User: The target is cold shock-like protein CspA from Alphaproteobacteria.

Target sequence: MTTGTVKWFNRVKGYGFLKPDGSDDDVFVHISAVEKAGLRSLLDGQKVSFETIKGEDGRVSAEDLKVEDDASKVEDDASSETPAKDEKAPESKDEEVKEDSEEESKE

Starting nanobody, numbered sequentially along its chain: QVQLVESGGGSVQAGGSLRLSCAASGNTFGLVNVGWFRQGPGKEREGVASIDRYTGDTYYTDSVKGRFTISQDNAKNTIYLQMNSLKPEDTAMYFCAGAGRPQDYTIRPEDYDYWGRGTQVTVSS

Backbone model:
């Protein structure tokens, strides 16, 4: 498993590049890998984890992509739906009560 | 980094054809979009055509549609501009330019990061 950040992603063109932590070798990511992760797109600078596959043409591509939760995510990205009333419902299933900010709901 | 070298320029009479080549070298994996630009005497540099090297999408400025064709040969890391039915107003220095991100139909010079030195095209009437 490799961690890194999104260098850029273009949903209209259907691809982008990731920058692995500690490496200068960019990794190609196709929109199909993004969709398999349950996402519509990726944002510049977003933290991710992935596996790398080196193709026969020498191209290094990402698979098993996952977005790491992080506080810098763009909230207008919202996500799977627009129940935007609750933007920060953290994911901790064991501690589902941050109550004070009922408006933040689910991320 | 990326180097771009244009070739194929020259002089031709109106109605003639030329094919320009843009040879890319260096770390071309991140060379996402290549565009051709031109600058005539006393004029600003303007976009002519562009191609996305991963999707194959192409765009052309209106003045060259139907006459110019941009294409690529990824095995040679080379981008071509086939220019047919040339007119005296096509006379310009032609530049190859590259971007590390996808581009849209506007083909603007400020969106490109790598530039060749240019090749002169002169079309005489």
């Amino acid at each position: 498993m490799t961690t890194g950040t999104v260098k850029w992603f273009n949903r209209v063109k259907g691809y982008g590049f990731l920058k692995p932590d500690g490496s200068d070798d960019d990794v190609f990511v196709h929109i199909s890998a993004v969709e398999k992760a349950g996402l519509r797109s990726l944002l510049d600078g977003q933290k991710v984890s992935f596996e790398t596959i080196k193709g026969e043409d020498g191209r290094v591509s990402a698979e098993d992509l996952k977005v790491e939760d992080d506080a810098s995510k763009v909230e207008d990205d919202a996500s799977s739906e627009t129940p935007a009333k609750d933007e920060k419902a953290p994911e901790s299933k064991d501690e589902e009560v941050k109550e004070d900010s009922e408006e933040e709901s689910k991320e | 980094q990326v180097q771009l070298v244009e070739s194929g320029g020259g002089s031709v009479q109106a109605g003639g054809s030329l094919r320009l080549s843009c040879a890319a070298s260096g770390n071309t994996f991140g060379l996402v979009n290549v565009g051709w630009f031109r600058q005539g005497p006393g004029k600003e540099r303007e976009g002519v055509a562009s191609i996305d090297r991963y999707t194959g999408d192409t765009y052309y400025t209106d003045s060259v549609k139907g006459r110019f064709t941009i294409s690529q040969d990824n095995a040679k890391n080379t981008i071509y501009l086939q220019m047919n039915s040339l007119k005296p107003e096509d006379t310009a220095m032609y530049f190859c330019a590259g971007a590390g991100r996808p581009q849209d139909y506007t083909i603007r010079p400020e969106d490109y990061d790598y530039w060749g030195r240019g090749t002169q095209v002169t079309v005489s009437s």

Expert: All structures and binding effects here are computed predictions, not measurements.

User: The first trial combines D52W in the binder's CDR2 with P102W in CDR3. The starting design has no reliable pose, so neither old residue has known contacts. Would you expect the pair to loosen its hold?

Expert: Yes, the predicted hold loosens. With the two bulky tryptophans the binder still cannot be placed reliably, so contacts offer no explanation. The starting sequence remains the working design.

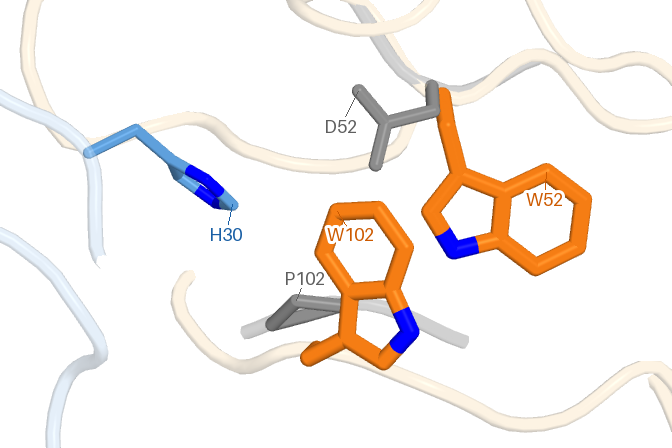
D52W and P102W near target His30, with the old binder laid onto the new pose, old side chains gray, new ones orange and target residues blue. In every panel, a dashed line is a polar contact in that particular model; the text counts only contacts that most of the models share.

User: Next come Y54G in CDR2 and R101G in CDR3, again with no known contacts. Are they expected to increase affinity?

Expert: No, a decrease is expected, and neither is kept. Two large side chains disappear, but the pose remains too uncertain to say what they contributed.

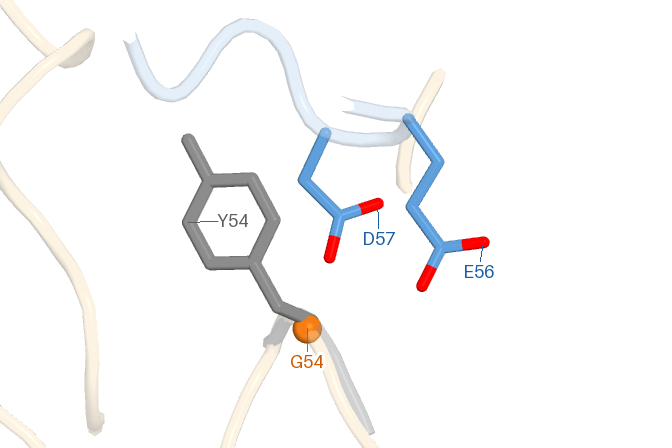
Y54G with target Glu56 and Asp57, the old binder laid onto the new pose.

User: Binder Val32 in CDR1 also has no established partner. Hypothetically, would V32A make binding worse or better?

Expert: Better, by prediction, so V32A enters the working design. A credible pose emerges, with Ala32 against target Trp8 and Tyr15. Its small methyl group may fit beside these rings where branched valine crowds them.

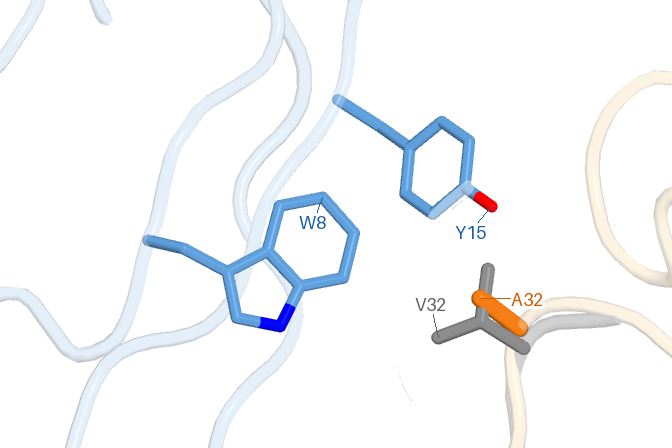
V32A with target Trp8 and Tyr15, the old binder laid onto the new pose.

User: Binder Tyr54 rests against target Tyr15, Phe17 and Phe28. Would skipping Y54S mean missing a better binder?

Expert: No, predicted binding declines sharply, so Tyr54 stays. The variant has no dependable pose. Serine keeps a hydroxyl but lacks the ring, which probably matters for covering this aromatic patch.

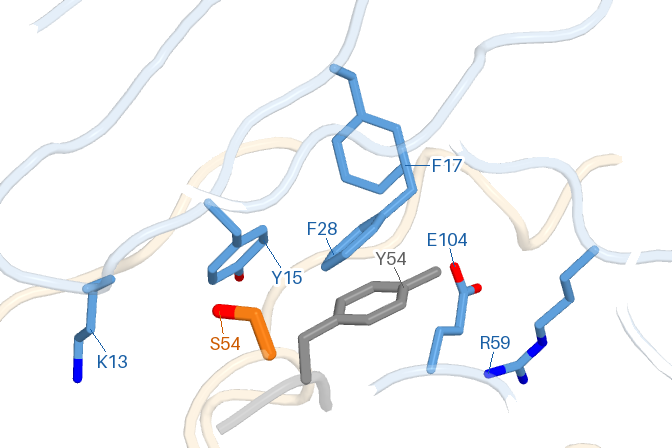
Y54S laid onto the earlier pose, with target Tyr15, Phe17 and Phe28.

User: Binder Arg53 in CDR2 makes no consistent target contact. How should R53I rank against the working design?

Expert: Below it in predicted binding, so Arg53 stays. The pose becomes uncertain, and no lost contact of the arginine explains why.

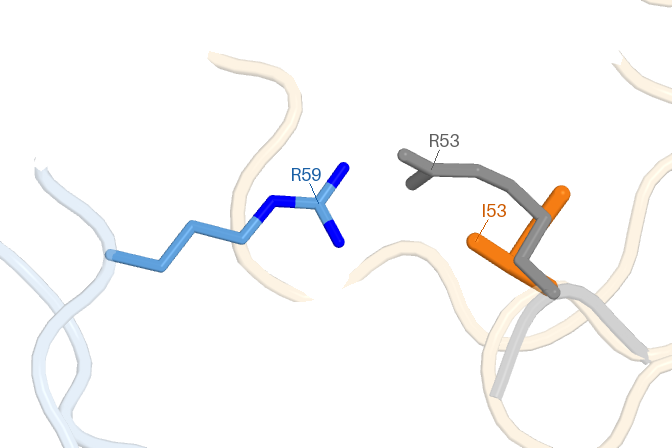
R53I laid onto the earlier pose, with target Arg59.

User: Binder Asn27 in CDR1 only grazes target Asp24, and Arg53 has no regular partner. What is your verdict on N27I with R53Y: a help, a hindrance, or neither?

Expert: A predicted hindrance, and both are set aside. Ile27 makes no lasting contact, and Tyr53 just brushes target Arg59. Binder Phe29 also leaves target Phe17 and Phe28 and meets Asp25. Losing that aromatic packing may be the cost, though neither replacement can be singled out.

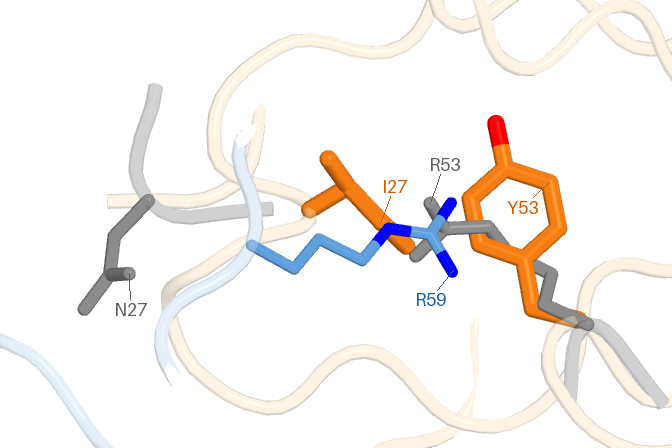
N27I and R53Y with target Arg59, the old binder laid onto the new pose.

User: Binder Asn33 in CDR1 has no stable contact with the target. Would you expect N33E to loosen the hold?

Expert: No, it is predicted to tighten it, and N33E joins the working design. Glu33 has no stable target contact either, so the contacts leave this gain unexplained.

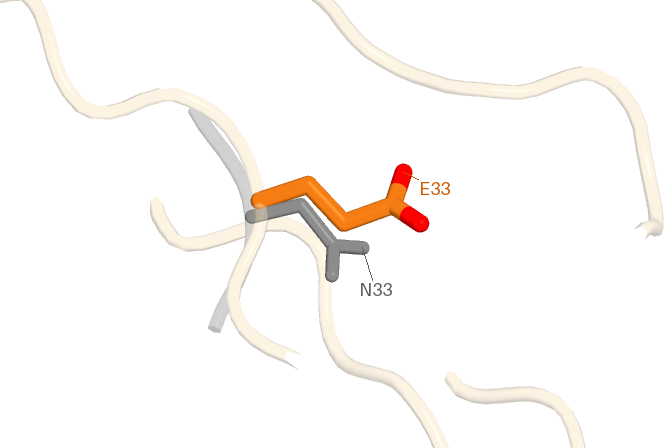
N33E, with no target residue close enough to be drawn.

User: Binder Ala32 and Arg101 both touch target Trp8, and Arg101 forms a salt bridge with target Asp44. Is A32V with R101Y expected to increase affinity?

Expert: No, a large decrease is expected, and the pair is discarded. The binder can no longer be placed with confidence. Valine restores the bulk whose removal helped earlier, and tyrosine cannot form the salt bridge, so either or both could be responsible.

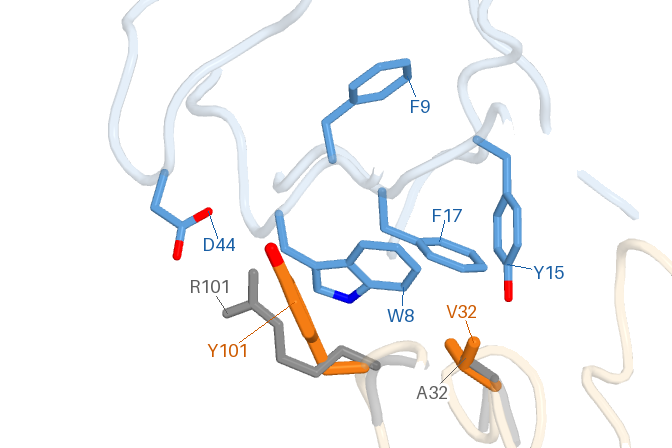
A32V and R101Y laid onto the earlier pose, with target Trp8, Tyr15 and Asp44.

User: Would A32E alone, replacing the alanine beside target Trp8, make binding worse or better?

Expert: Much worse in the prediction, so Ala32 stays. No reliable pose remains. Glutamate probably brings too much bulk, as well as a charge, against the aromatic surface. Alanine outperforming both valine and glutamate suggests that space here is tight.

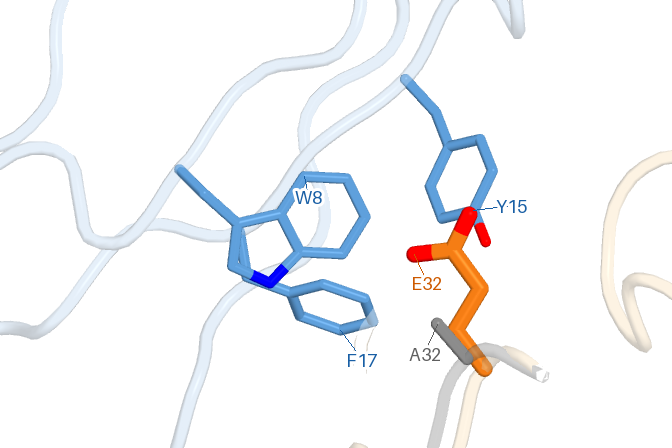
A32E laid onto the earlier pose, with target Trp8, Tyr15 and Phe17.

User: In the binder's CDR3, Gly100 hydrogen-bonds through its backbone to target Trp8, while Asp113 has no consistent contact. Would skipping G100E with D113K mean missing a better binder?

Expert: Yes, the pair is predicted to bind better, and both enter the working design. Glu100 keeps the backbone bond and adds a salt bridge to target Lys7, while binder Phe29 gains contact with target Val27. Lys113 finds no regular partner. The new bridge is a plausible reason, but this trial does not separate the two replacements.

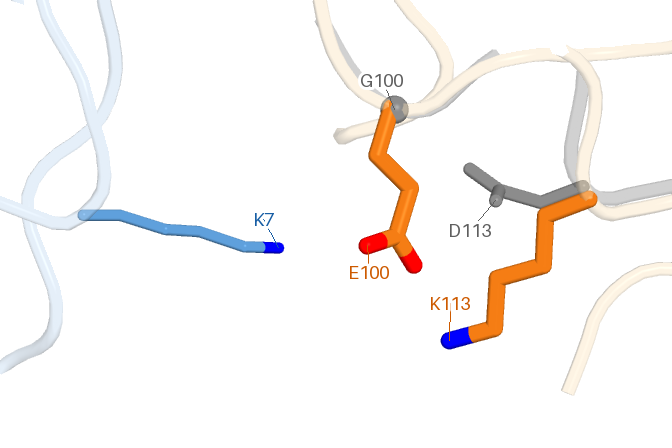
G100E and D113K, with target Lys7.

User: Binder Phe29 in CDR1 nestles among target Phe17, Asp26, Val27, Phe28, Arg59 and Val60. Binder Arg101 touches target Trp8, bridges to Asp44 and hydrogen-bonds to the Lys7 backbone. How should F29Y with R101Y rank against the working design?

Expert: Far below it in predicted binding, so neither is kept. Tyr29 retains only target Arg59, and Tyr101 only Trp8. Reduced packing at the first position and lost polar bonds at the second could each contribute.

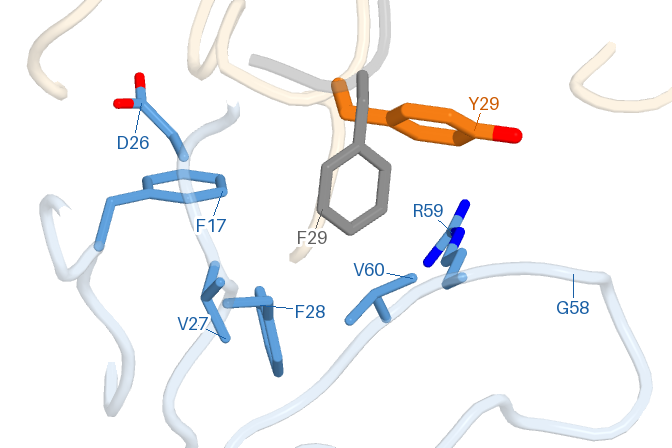
F29Y with target Phe17, Asp26, Val27, Phe28, Gly58, Arg59 and Val60.

User: And F29Y alone, starting from those same Phe29 contacts: a help, a hindrance, or neither?

Expert: Neither, really. Predicted binding is about the same, and the working design keeps Phe29. Tyr29 lies against target Phe17, Asp26, Phe28 and Arg59 and hydrogen-bonds to the Val60 backbone. The site seems to accept either ring, which points to R101Y, alone or in combination, as the problem in the previous trial.

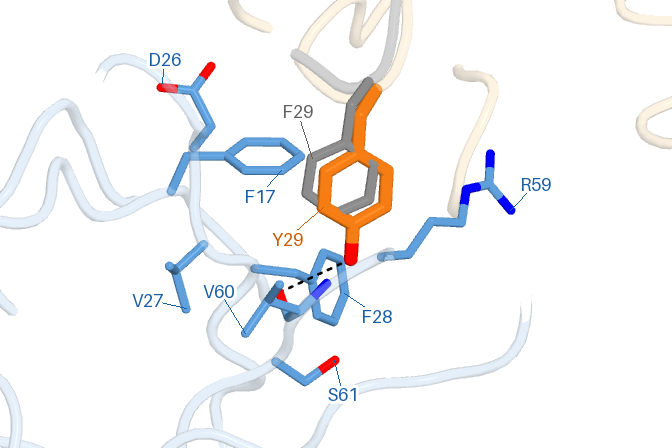
F29Y with target Phe17, Asp26, Phe28, Arg59, Val60 and Ser61.

User: R101M replaces the binder arginine that engages target Lys7, Trp8 and Asp44. Would you expect it to loosen the hold?

Expert: Yes, the modelled hold loosens greatly, so Arg101 stays. Met101 still lies against Trp8, but the salt bridge and hydrogen bond are gone, and binder Pro102 loses contact with target Asn10. A long nonpolar chain appears insufficient without arginine's charged, hydrogen-donating tip.

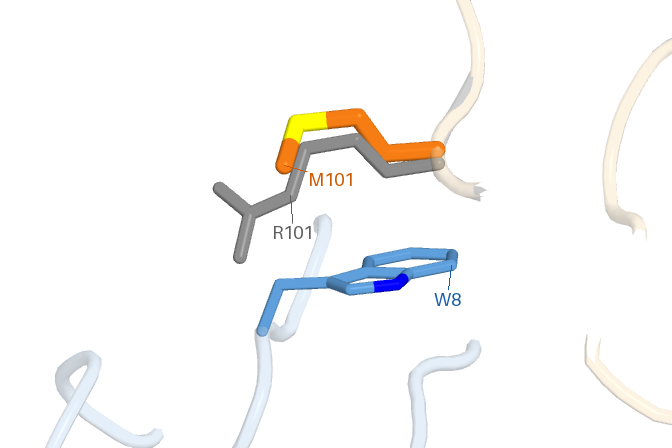
R101M with target Trp8, the old binder laid onto the new pose.

User: Binder Phe29 occupies its site around target Phe17 and Phe28, and Asp57 in CDR2 forms a salt bridge with target Lys13. Is F29S with D57Q expected to increase affinity?

Expert: No, a large decrease is expected, and both are dropped. The pose shifts, with Ser29 touching target Asp25 and Asp26 and hydrogen-bonding to the Asp26 backbone, while Gln57 only skims Lys13. Binder Thr55 loses target Lys13, Arg101 its bond to the Lys7 backbone, and Pro102 its contact with Asn10. Removing both a ring and a charge pair probably unseats the binder, though their shares are unknown.

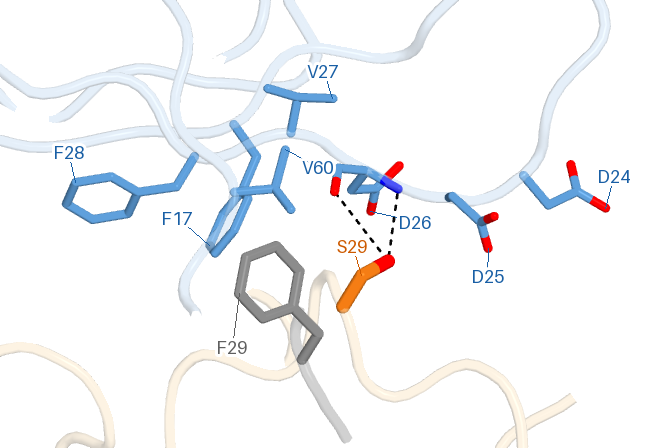
F29S with target Phe17, Asp25, Asp26 and Phe28.

User: Binder Gly30 in CDR1 makes only glancing contact with target Phe17 and Asp26. Would G30D make binding worse or better?

Expert: Worse, as modelled, so Gly30 stays. Asp30 gains a salt bridge to target Lys7 but sits near the negative Asp26. The pose moves, and binder Phe29 loses target Val27 and Phe28. Repulsion and disturbed packing likely outweigh the new bridge.

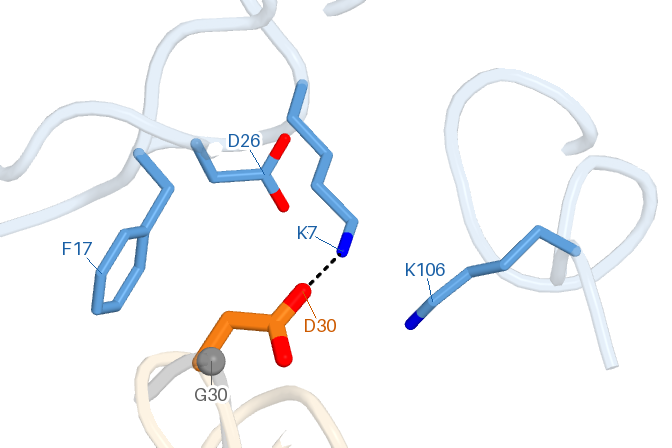
G30D with target Lys7, Phe17 and Asp26, the old binder laid onto the new pose.

User: Binder Pro102 sits against target Trp8, Asn10 and Lys13. Would skipping P102R mean missing a better binder?

Expert: No, predicted binding falls steeply, so Pro102 stays. Arg102 touches only Lys13, bringing positive charges together, and binder Arg101 loses its bond to the target Lys7 backbone. Repulsion and lost packing probably both hurt, and proline's rigidity may also help position the loop.

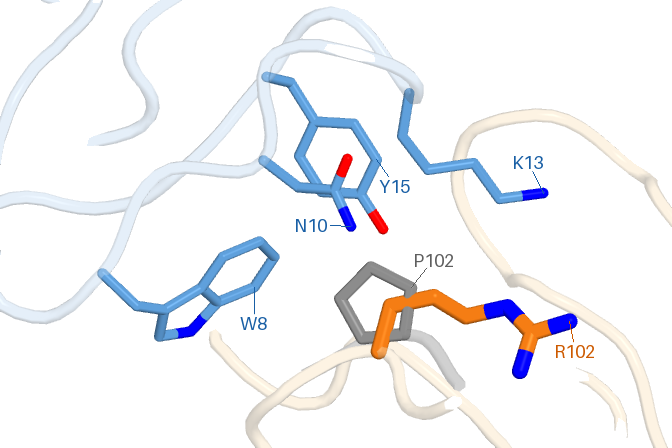
P102R with target Trp8, Asn10, Lys13 and Tyr15.

User: Which design is best overall, and what does this target want from a binder?

Expert: The best carries V32A, N33E, G100E and D113K. It is predicted to bind far better than the start, with moderate confidence in its interface.

Final sequence: QVQLVESGGGSVQAGGSLRLSCAASGNTFGLAEVGWFRQGPGKEREGVASIDRYTGDTYYTDSVKGRFTISQDNAKNTIYLQMNSLKPEDTAMYFCAGAERPQDYTIRPEDYKYWGRGTQVTVSS

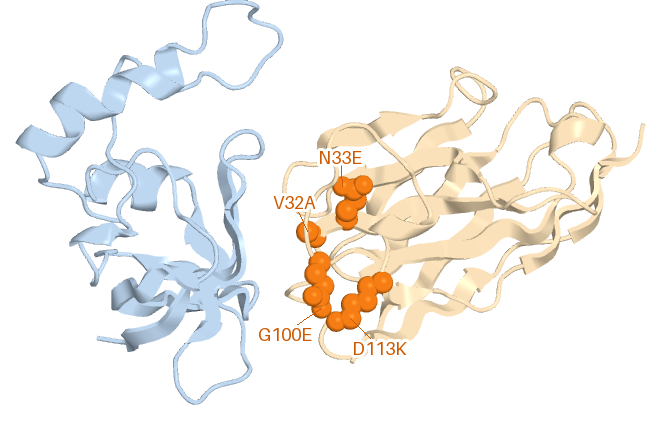
The whole final complex, with the target pale blue, the binder pale orange and side chains that differ from the start as orange spheres.

The predictions favor covering the target's aromatic strand surface with rings at binder positions 29 and 54. Phenylalanine or tyrosine at 29 meets target Phe17 and Phe28, while Tyr54 covers those and Tyr15. Position 32 favors a small alanine against target Trp8 and Tyr15. Binder Asp52 hydrogen-bonds to Tyr15, and Thr55 touches target Lys13 and Tyr15, though no trial changes either alone.

Around those rings, the predictions favor complementary charges: binder Arg101 with target Asp44, binder Glu100 with target Lys7, and binder Asp57 with target Lys13. Of these, only Arg101 is supported by a single replacement. Beside it, compact Pro102 suits target Trp8, Asn10 and Lys13. Binder Glu33 and Arg53 are also favored, for reasons the contacts do not reveal.

The predictions argue against enlarging binder position 32, stripping away the interface rings, neutralizing Arg101, or placing like charges beside target Asp26 or Lys13.